# Reshaping a nanobody against UPF0235 protein GX369_00725

The target is the archaeal UPF0235 protein GX369_00725: MALSTVLRTVQGGTEIDIMVTPNAKEPSIGEVDEWRHRLAIKVRAVPSEGRANREVCKLLQDILGQKVEILRGALDRHKTIMVPLEEDEVREKLEEALAQRR

The starting nanobody, numbered sequentially along its chain: EVQLVESGGGVVQPGGSLRLSCAASGSSISDYLMYWYRQAAGIERELIATITVSGYTYYVDSVKGRFTISRDNSENTMYLQMNSLRAEDTGLYYCAAVDLFSDDPPLYWGQGTLVTVSS

Modelled complex:
Amino acid sequence: MALSTVLRTVQGGTEIDIMVTPNAKEPSIGEVDEWRHRLAIKVRAVPSEGRANREVCKLLQDILGQKVEILRGALDRHKTIMVPLEEDEVREKLEEALAQRR
Amino acid sequence: EVQLVESGGGVVQPGGSLRLSCAASGSSISDYLMYWYRQAAGIERELIATITVSGYTYYVDSVKGRFTISRDNSENTMYLQMNSLRAEDTGLYYCAAVDLFSDDPPLYWGQGTLVTVSS
């Protein structure tokens, strides 16, 4: 799994590059797009950017066990997320979530 | 719901410093993700710095180490301290705000303050 291409260690935590796909039946994480270096995040939200942002942040908080914040792309499907965890811990938790989504 | 007014722009020599302010009214900035953008002539507006509700910051590579974004929620004001200014920093500087989680989150913009770096 090429999660290292979507994670970036920064001062204070880890940045996560994601791509949001709306209109899913359930919120979930998807696969890494290795070409674009983004983790797919599916949300149920239809046309409201605020609901999509809320679902993204809730899903990632549930997976990571820590509050996350959007750094970039608040109104764009391509977003960058900040979480105050070390990159290895973020990778481990995301890998667990990906293994469980079956 | 929030109005933003930038100030502090001006003419400065290369290597100089300026501090920009983004004064907010109508709502408290404490609930907003806040941005600084800049726009050089003939170029699309580019994001240069972000400060989140919790205070995490982001900078594009071209300004890292030279610019510092901060906010003072008690003064309802965001700042951009710009040091070691270069000619390529010339442009119109905008602040922006978004309430990420409102059902229909508009992006609020200021009108901009001009920074000119020239000898």
């Amino acid at each position: 799994m090429a999660l290292s291409t979507v994670l970036r260690t920064v001062q204070g935590g880890t940045e996560i590059d994601i791509m949001v796909t709306p209109n899913a039946k359930e919120p979930s994480i998807g696969e890494v797009d290795e070409w674009r270096h983004r983790l797919a995040i599916k949300v149920r939200a239809v046309p409201s950017e605020g609901r999509a942002n809320r679902e993204v942040c809730k899903l990632l908080q549930d997976i990571l066990g820590q509050k996350v914040e959007i750094l970039r792309g608040a109104l764009d499907r391509h977003k960058t997320i900040m979480v105050p965890l070390e990159e290895d811990e973020v990778r481990e938790k995301l890998e667990e979530a990906l293994a469980q989504r079956r | 719901e929030v109005q933003l007014v930038e100030s502090g722009g001006g003419v400065v020599q290369p290597g100089g410093s300026l501090r920009l302010s983004c004064a907010a009214s109508g709502s408290s900035i404490s609930d907003y993700l806040m941005y600084w953008y800049r726009q050089a002539a003939g170029i699309e507006r580019e994001l240069i710095a972000t400060i989140t509700v919790s205070g995490y910051t982001y900078y594009v590579d071209s300004v890292k180490g030279r610019f510092t974004i901060s906010r003072d929620n008690s003064e309802n004001t965001m700042y951009l301290q710009m040091n070691s200014l270069r000619a390529e920093d010339t442009g119109l500087y905008y602040c922006a705000a978004v309430d990420l989680f409102s059902d229909d989150p508009p992006l609020y913009w200021g009108q901009g303050t001009l920074v000119t770096v020239s000898s």

All structures and binding outcomes here come from computation, not from measurement.

## The CDR2 and CDR3 contacts

Does the Y58→V/L100→I variant hold the target more tightly? In the starting binder, Y58 lies against target R72 and hydrogen-bonds to it, while L100 contacts target I70 and A74 and makes a backbone hydrogen bond to N53.

Seemingly not; its predicted grip loosens, and the starting design stays. I100 keeps leucine's contacts, but V58 trades target R72 for L71. Binder Y56 also loses target E69 and P84, and binder D104 approaches the like-charged target E49. Losing the aromatic ring may be responsible, though neither substitution is tested alone.

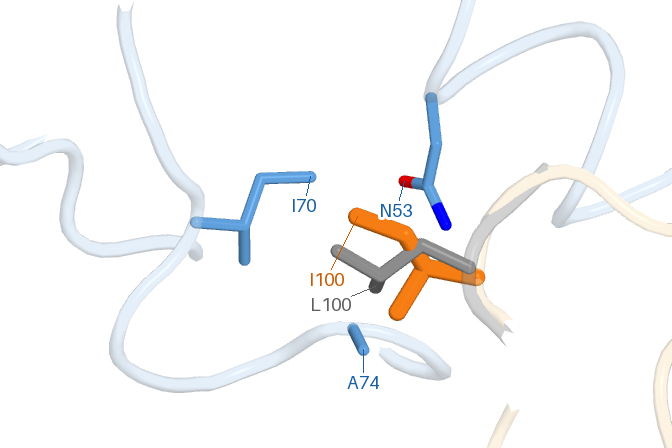
L100→I beside target N53, I70 and A74, with the old side chain gray, the new one orange and target residues blue. Here and below, any dashes link polar atoms that lie close in one sampled model; the text goes by what most predictions agree on, which may be fewer bonds.

How does T52→R/L107→Y affect the bound state? Binder T52 hydrogen-bonds to target E69 and nestles against E69 and L71, while binder L107 grazes target L75.

The modelled complex is strongly destabilised, and the pair is dropped. No reliable binding arrangement emerges. Arginine may be too long for threonine's place against the target strand, but the tyrosine could contribute too.

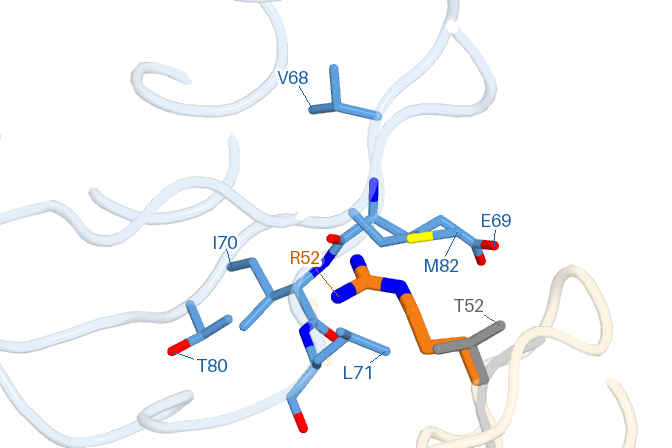
T52→R, overlaid on the earlier design's pose, near target E69, L71 and M82.

Is F101→Q at least as good as the best design so far? Binder F101 rests on target helix residues N53, R54 and C57, with a backbone hydrogen bond to R54.

Yes, it is predicted to match it, though a tie is not carried forward. Q101 only brushes target R54, and binder L100 and Y56 lose contacts. A new backbone hydrogen bond between binder D103 and target G50 may compensate.

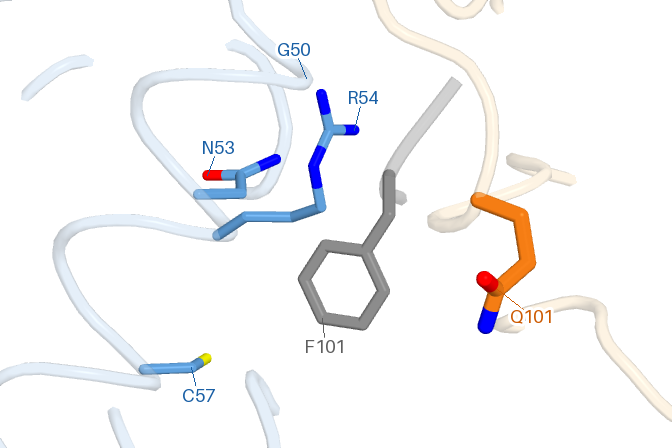
F101→Q beside target G50, N53, R54 and C57.

Is F101→G, which removes that helix-facing side chain altogether, likely to make the binder stickier?

No, predicted binding is about the same, so F101 stays. Glycine keeps the backbone bond to target R54. Binder V53 and L100 lose contacts, while D103 gains them with target G50 and R51. The phenyl ring appears dispensable, perhaps because the loop can settle in more than one way.

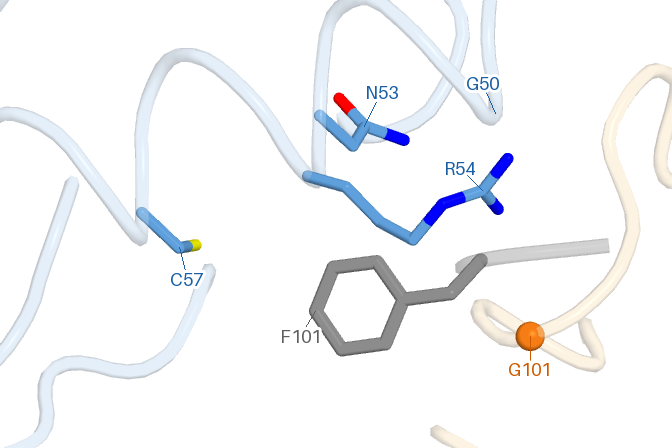
F101→G beside target G50, N53, R54 and C57.

Is T50→Y/Y56→R a favourable change? Binder T50 sits against target L71, and binder Y56 spreads across target E69, M82 and P84.

No, it is predicted to be highly unfavourable and is discarded. The binder cannot be placed with confidence. Crowding at position 50 and loss of the ring at 56 are both plausible causes.

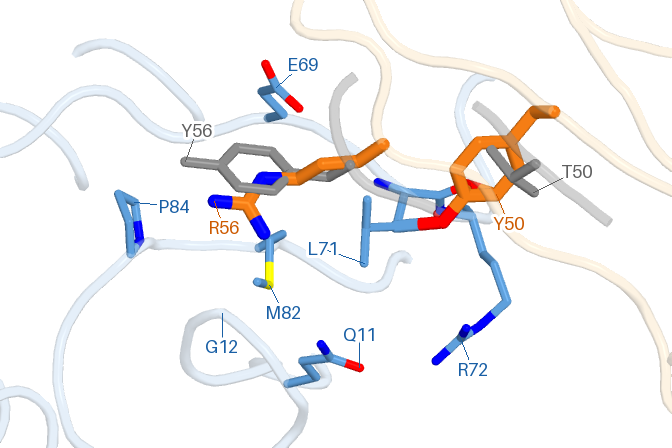
T50→Y/Y56→R among target residues including E69, L71, R72, M82 and P84.

Does L100→P tighten the binder's hold? This CDR3 leucine touches target I70 and A74, and its backbone bonds to target N53.

Seemingly yes; the predicted grip tightens, and this becomes the best design so far. P100 keeps the N53 bond but gives up leucine's packing. Binder V98 gains contact with target L75, while binder Y58 loses its hydrogen bond to target R72. Proline restricts the backbone, so it may hold the loop in a shape suited to binding.

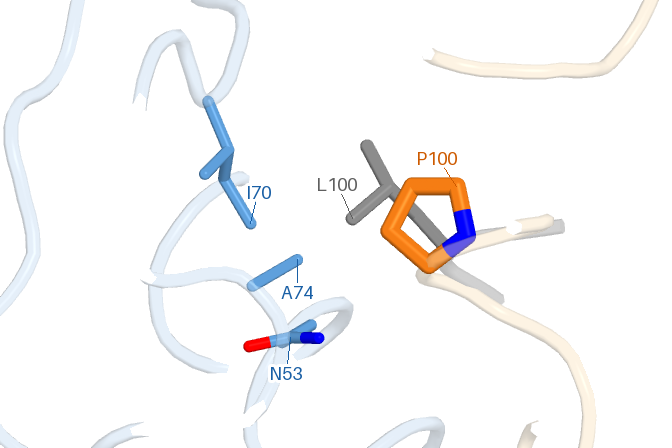
L100→P beside target N53, I70 and A74.

## Around the target strands

What does L33→F/Y56→W do to the bound state? Binder L33, in CDR1, skims target I70, L71 and A74, while Y56 covers target E69, M82 and P84.

The computed complex is greatly destabilised, so neither substitution is kept. There is no dependable structure to inspect. Both side chains grow, which suggests crowding, but this round cannot separate their effects.

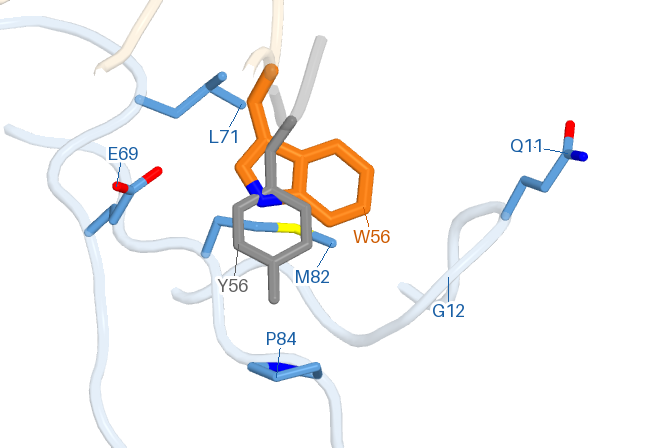
Y56→W near target G12, E69, L71, M82 and P84.

Can Y56→D alone match the best design so far? It replaces the ring lying over target E69, M82 and P84 with a short, acidic side chain.

No, it is predicted to fall far short, and Y56 stays. The binder finds no convincing position. Aspartate probably sacrifices the packing against M82 while bringing a negative charge close to E69.

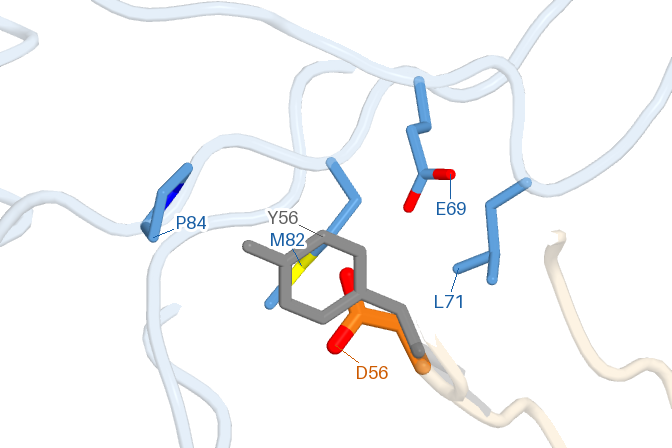
Y56→D beside target E69, L71, M82 and P84.

Is Y58→F likely to make the binder stickier? Binder Y58 now leans on target R72 without a hydrogen bond.

No, predicted binding is essentially unchanged, and tyrosine is retained. F58 contacts target L71 and R72, suggesting that the ring does the useful work and the hydroxyl is optional.

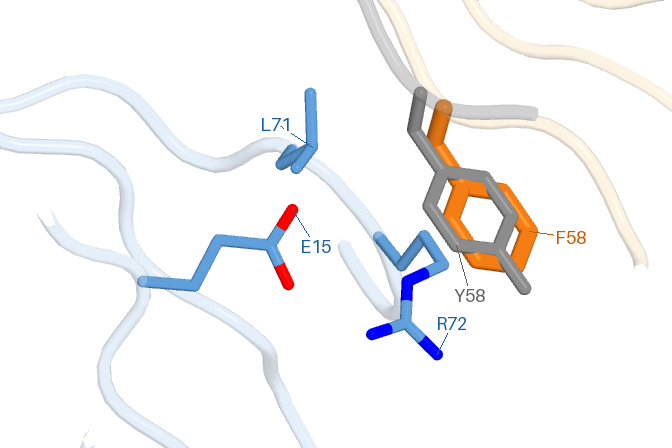
Y58→F beside target E15, L71 and R72.

Would Y58→E/F101→N favour binding? It removes two binder rings, one against target R72 and the other against target N53, R54 and C57, where F101 also makes a backbone bond to R54.

No, the prediction is very unfavourable, and the pair is set aside. No trustworthy arrangement is found. Since position 101 tolerates glutamine and glycine in the starting design, suspicion falls on E58, although this round does not isolate it.

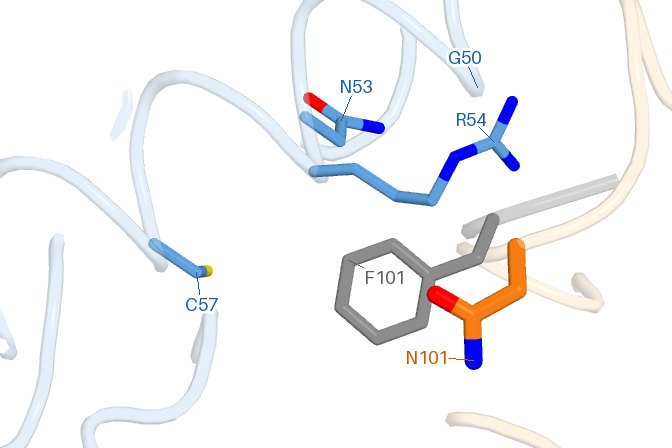
F101→N, overlaid on the earlier design's pose, near target G50, N53, R54 and C57.

Does T52→K grip the target more firmly? The binder's threonine hydrogen-bonds to target E69 and fits against both E69 and L71.

Seemingly not; the predicted grip loosens sharply, so T52 stays. The complex cannot be modelled with confidence. Lysine could in principle pair with E69, but this result and the earlier arginine variant suggest that a small side chain's fit matters more than opposite charge.

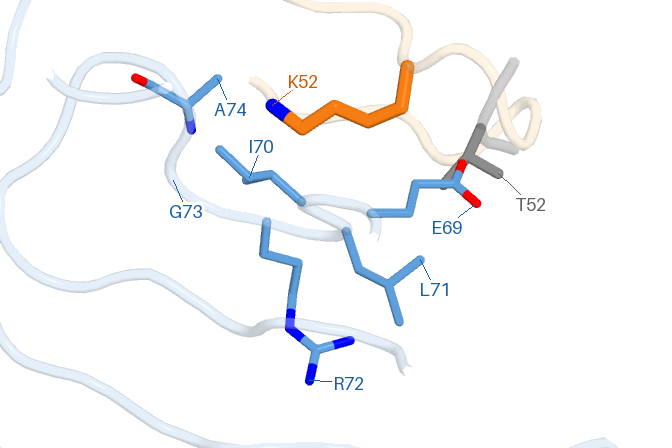
T52→K beside the target stretch from E69 to A74.

## The binder loops and their flanks

How does D104→P affect the bound state? Binder D104, in CDR3, makes only glancing contact with target S48.

Predicted stability is about the same, and D104 remains. P104 has no persistent target contact. Binder D103 gains hydrogen bonds to the backbone of target G50 and R51, while binder V98 loses target L75, so gains and losses may cancel.

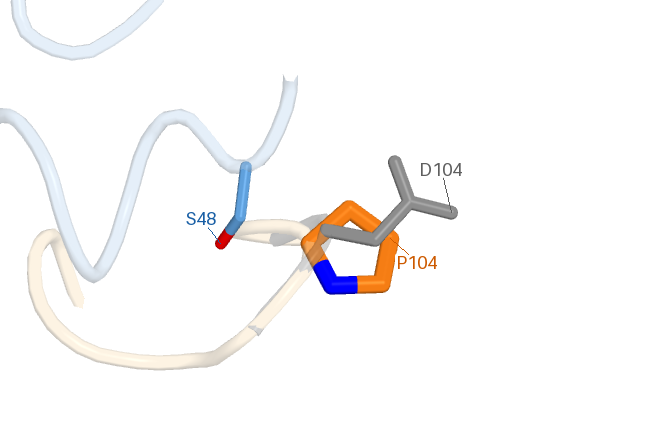
D104→P near target S48.

Does V53→P measure up to the best design so far? Binder V53, in CDR2, now just brushes target E69.

Yes, it is predicted to surpass it, and P53 is carried forward alongside P100. Proline touches E69 just as lightly, so the contacts do not explain the gain. It may steady the loop between binder T52 and S54, which both bond to E69.

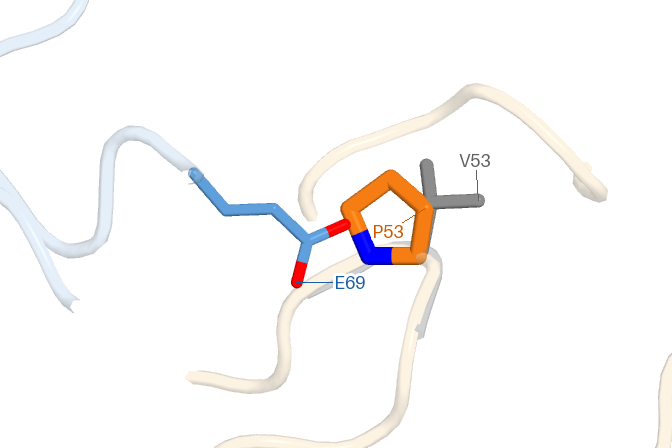
V53→P beside target E69.

Is L33→D/S54→K likely to make the binder stickier? Binder L33 lightly touches target I70, L71 and A74, while binder S54 hydrogen-bonds to target E69 through both backbone and side chain.

No, it is predicted to be far less sticky, and both are dropped. K54 keeps the backbone bond and lies against E69, but the side-chain bond disappears. D33 loses target L71, and binder D103 loses its salt bridge to target R51. Placing aspartate beside a nonpolar patch may be costly, though either substitution could contribute.

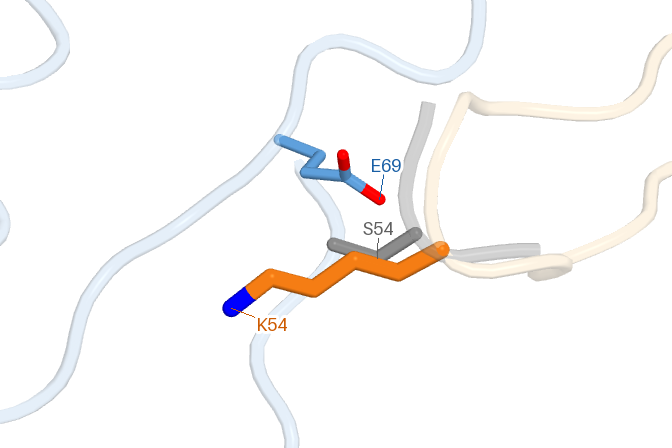
S54→K beside target E69.

Is T50→V/P105→L a favourable change? Binder T50 now only grazes target L71, and binder P105 rests against target E49 and L75.

Yes, it is predicted to be favourable, and both join the best design so far. V50 still grazes L71, while L105 keeps proline's partners and adds target A74. Binder D103 loses its salt bridge to target R54. Broader nonpolar contact may explain the gain, but the credit belongs to the pair.

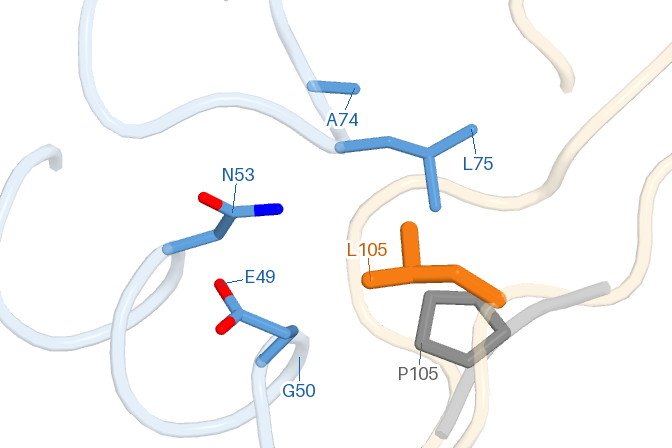
P105→L among target E49, G50, N53, A74 and L75.

Does reverting with P100→L give a tighter hold in this new setting? Binder P100 meets the target through a backbone hydrogen bond to N53.

Seemingly not; the predicted grip loosens, and proline stays. Leucine keeps that bond and regains target I70 and A74, while binder L105 adds target G50. The extra contacts do not pay off, supporting the idea that proline helps through loop shape.

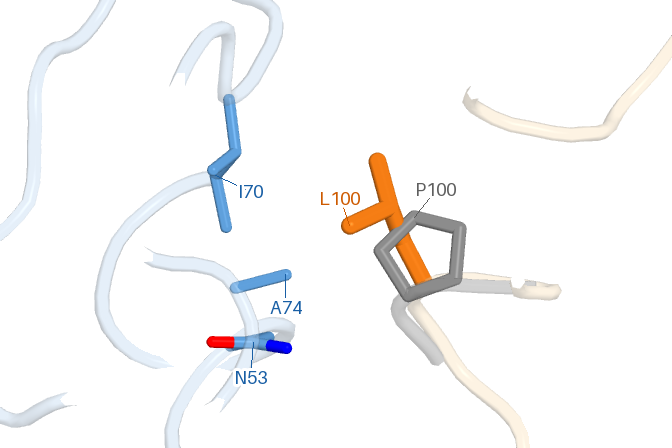
P100→L beside target N53, I70 and A74.

What is the impact of S54→R on the bound state? Binder S54 uses both its backbone and its hydroxyl to bond to target E69.

The modelled complex is about as stable as before, so serine stays. The new arginine keeps the backbone bond and lies along E69, perhaps offsetting the lost hydroxyl. This tolerance of a long, positive side chain hints that L33→D is the more damaging half of L33→D/S54→K.

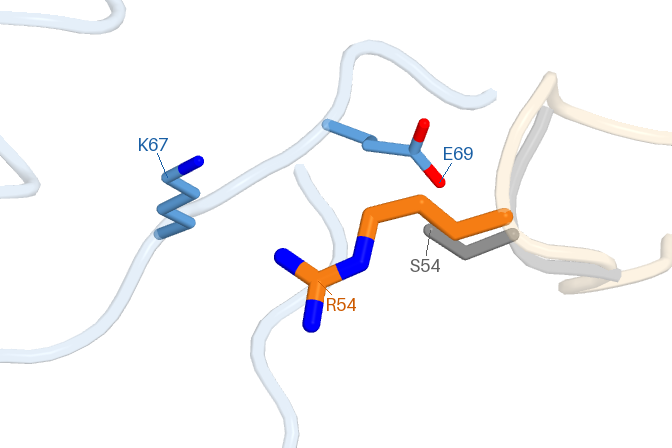
Binder S54→R beside target K67 and E69.

## The whole interface

The best design overall carries T50→V/V53→P/L100→P/P105→L. It has a confidently modelled interface and is predicted to bind far better than the starting nanobody.

Its sequence is: EVQLVESGGGVVQPGGSLRLSCAASGSSISDYLMYWYRQAAGIERELIAVITPSGYTYYVDSVKGRFTISRDNSENTMYLQMNSLRAEDTGLYYCAAVDPFSDDLPLYWGQGTLVTVSS

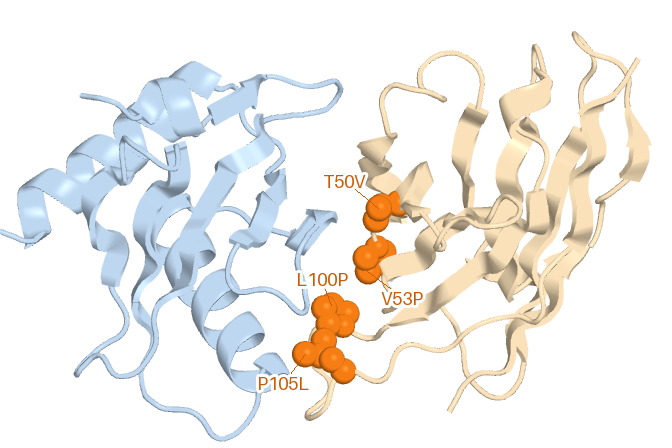
The whole final complex, with the target pale blue, the binder pale orange and side chains that differ from the start as orange spheres.

Along the target strands, the predictions favour a small hydrogen-bonding threonine at binder position 52 against target E69 and L71, tyrosine at 56 over E69 and M82, and tyrosine or phenylalanine at 58 against L71 and R72. Binder position 54 bonds to E69 through its backbone and accepts serine or arginine.

In the loops, they favour proline at binder positions 53 and 100, and the nonpolar pair V50 and L105, with the leucine against target E49, A74 and L75. Backbone bonds from binder P100 and S102 reach target N53 and G50. Binder F101 covers the target helix, but its ring appears optional.

The predictions argue against lysine at binder position 52 and aspartate at 56. Less certainly, because the evidence comes from paired substitutions, they also discourage losing the ring at 58, adding bulk at 33, 50 or 56, and placing a negative charge at 33.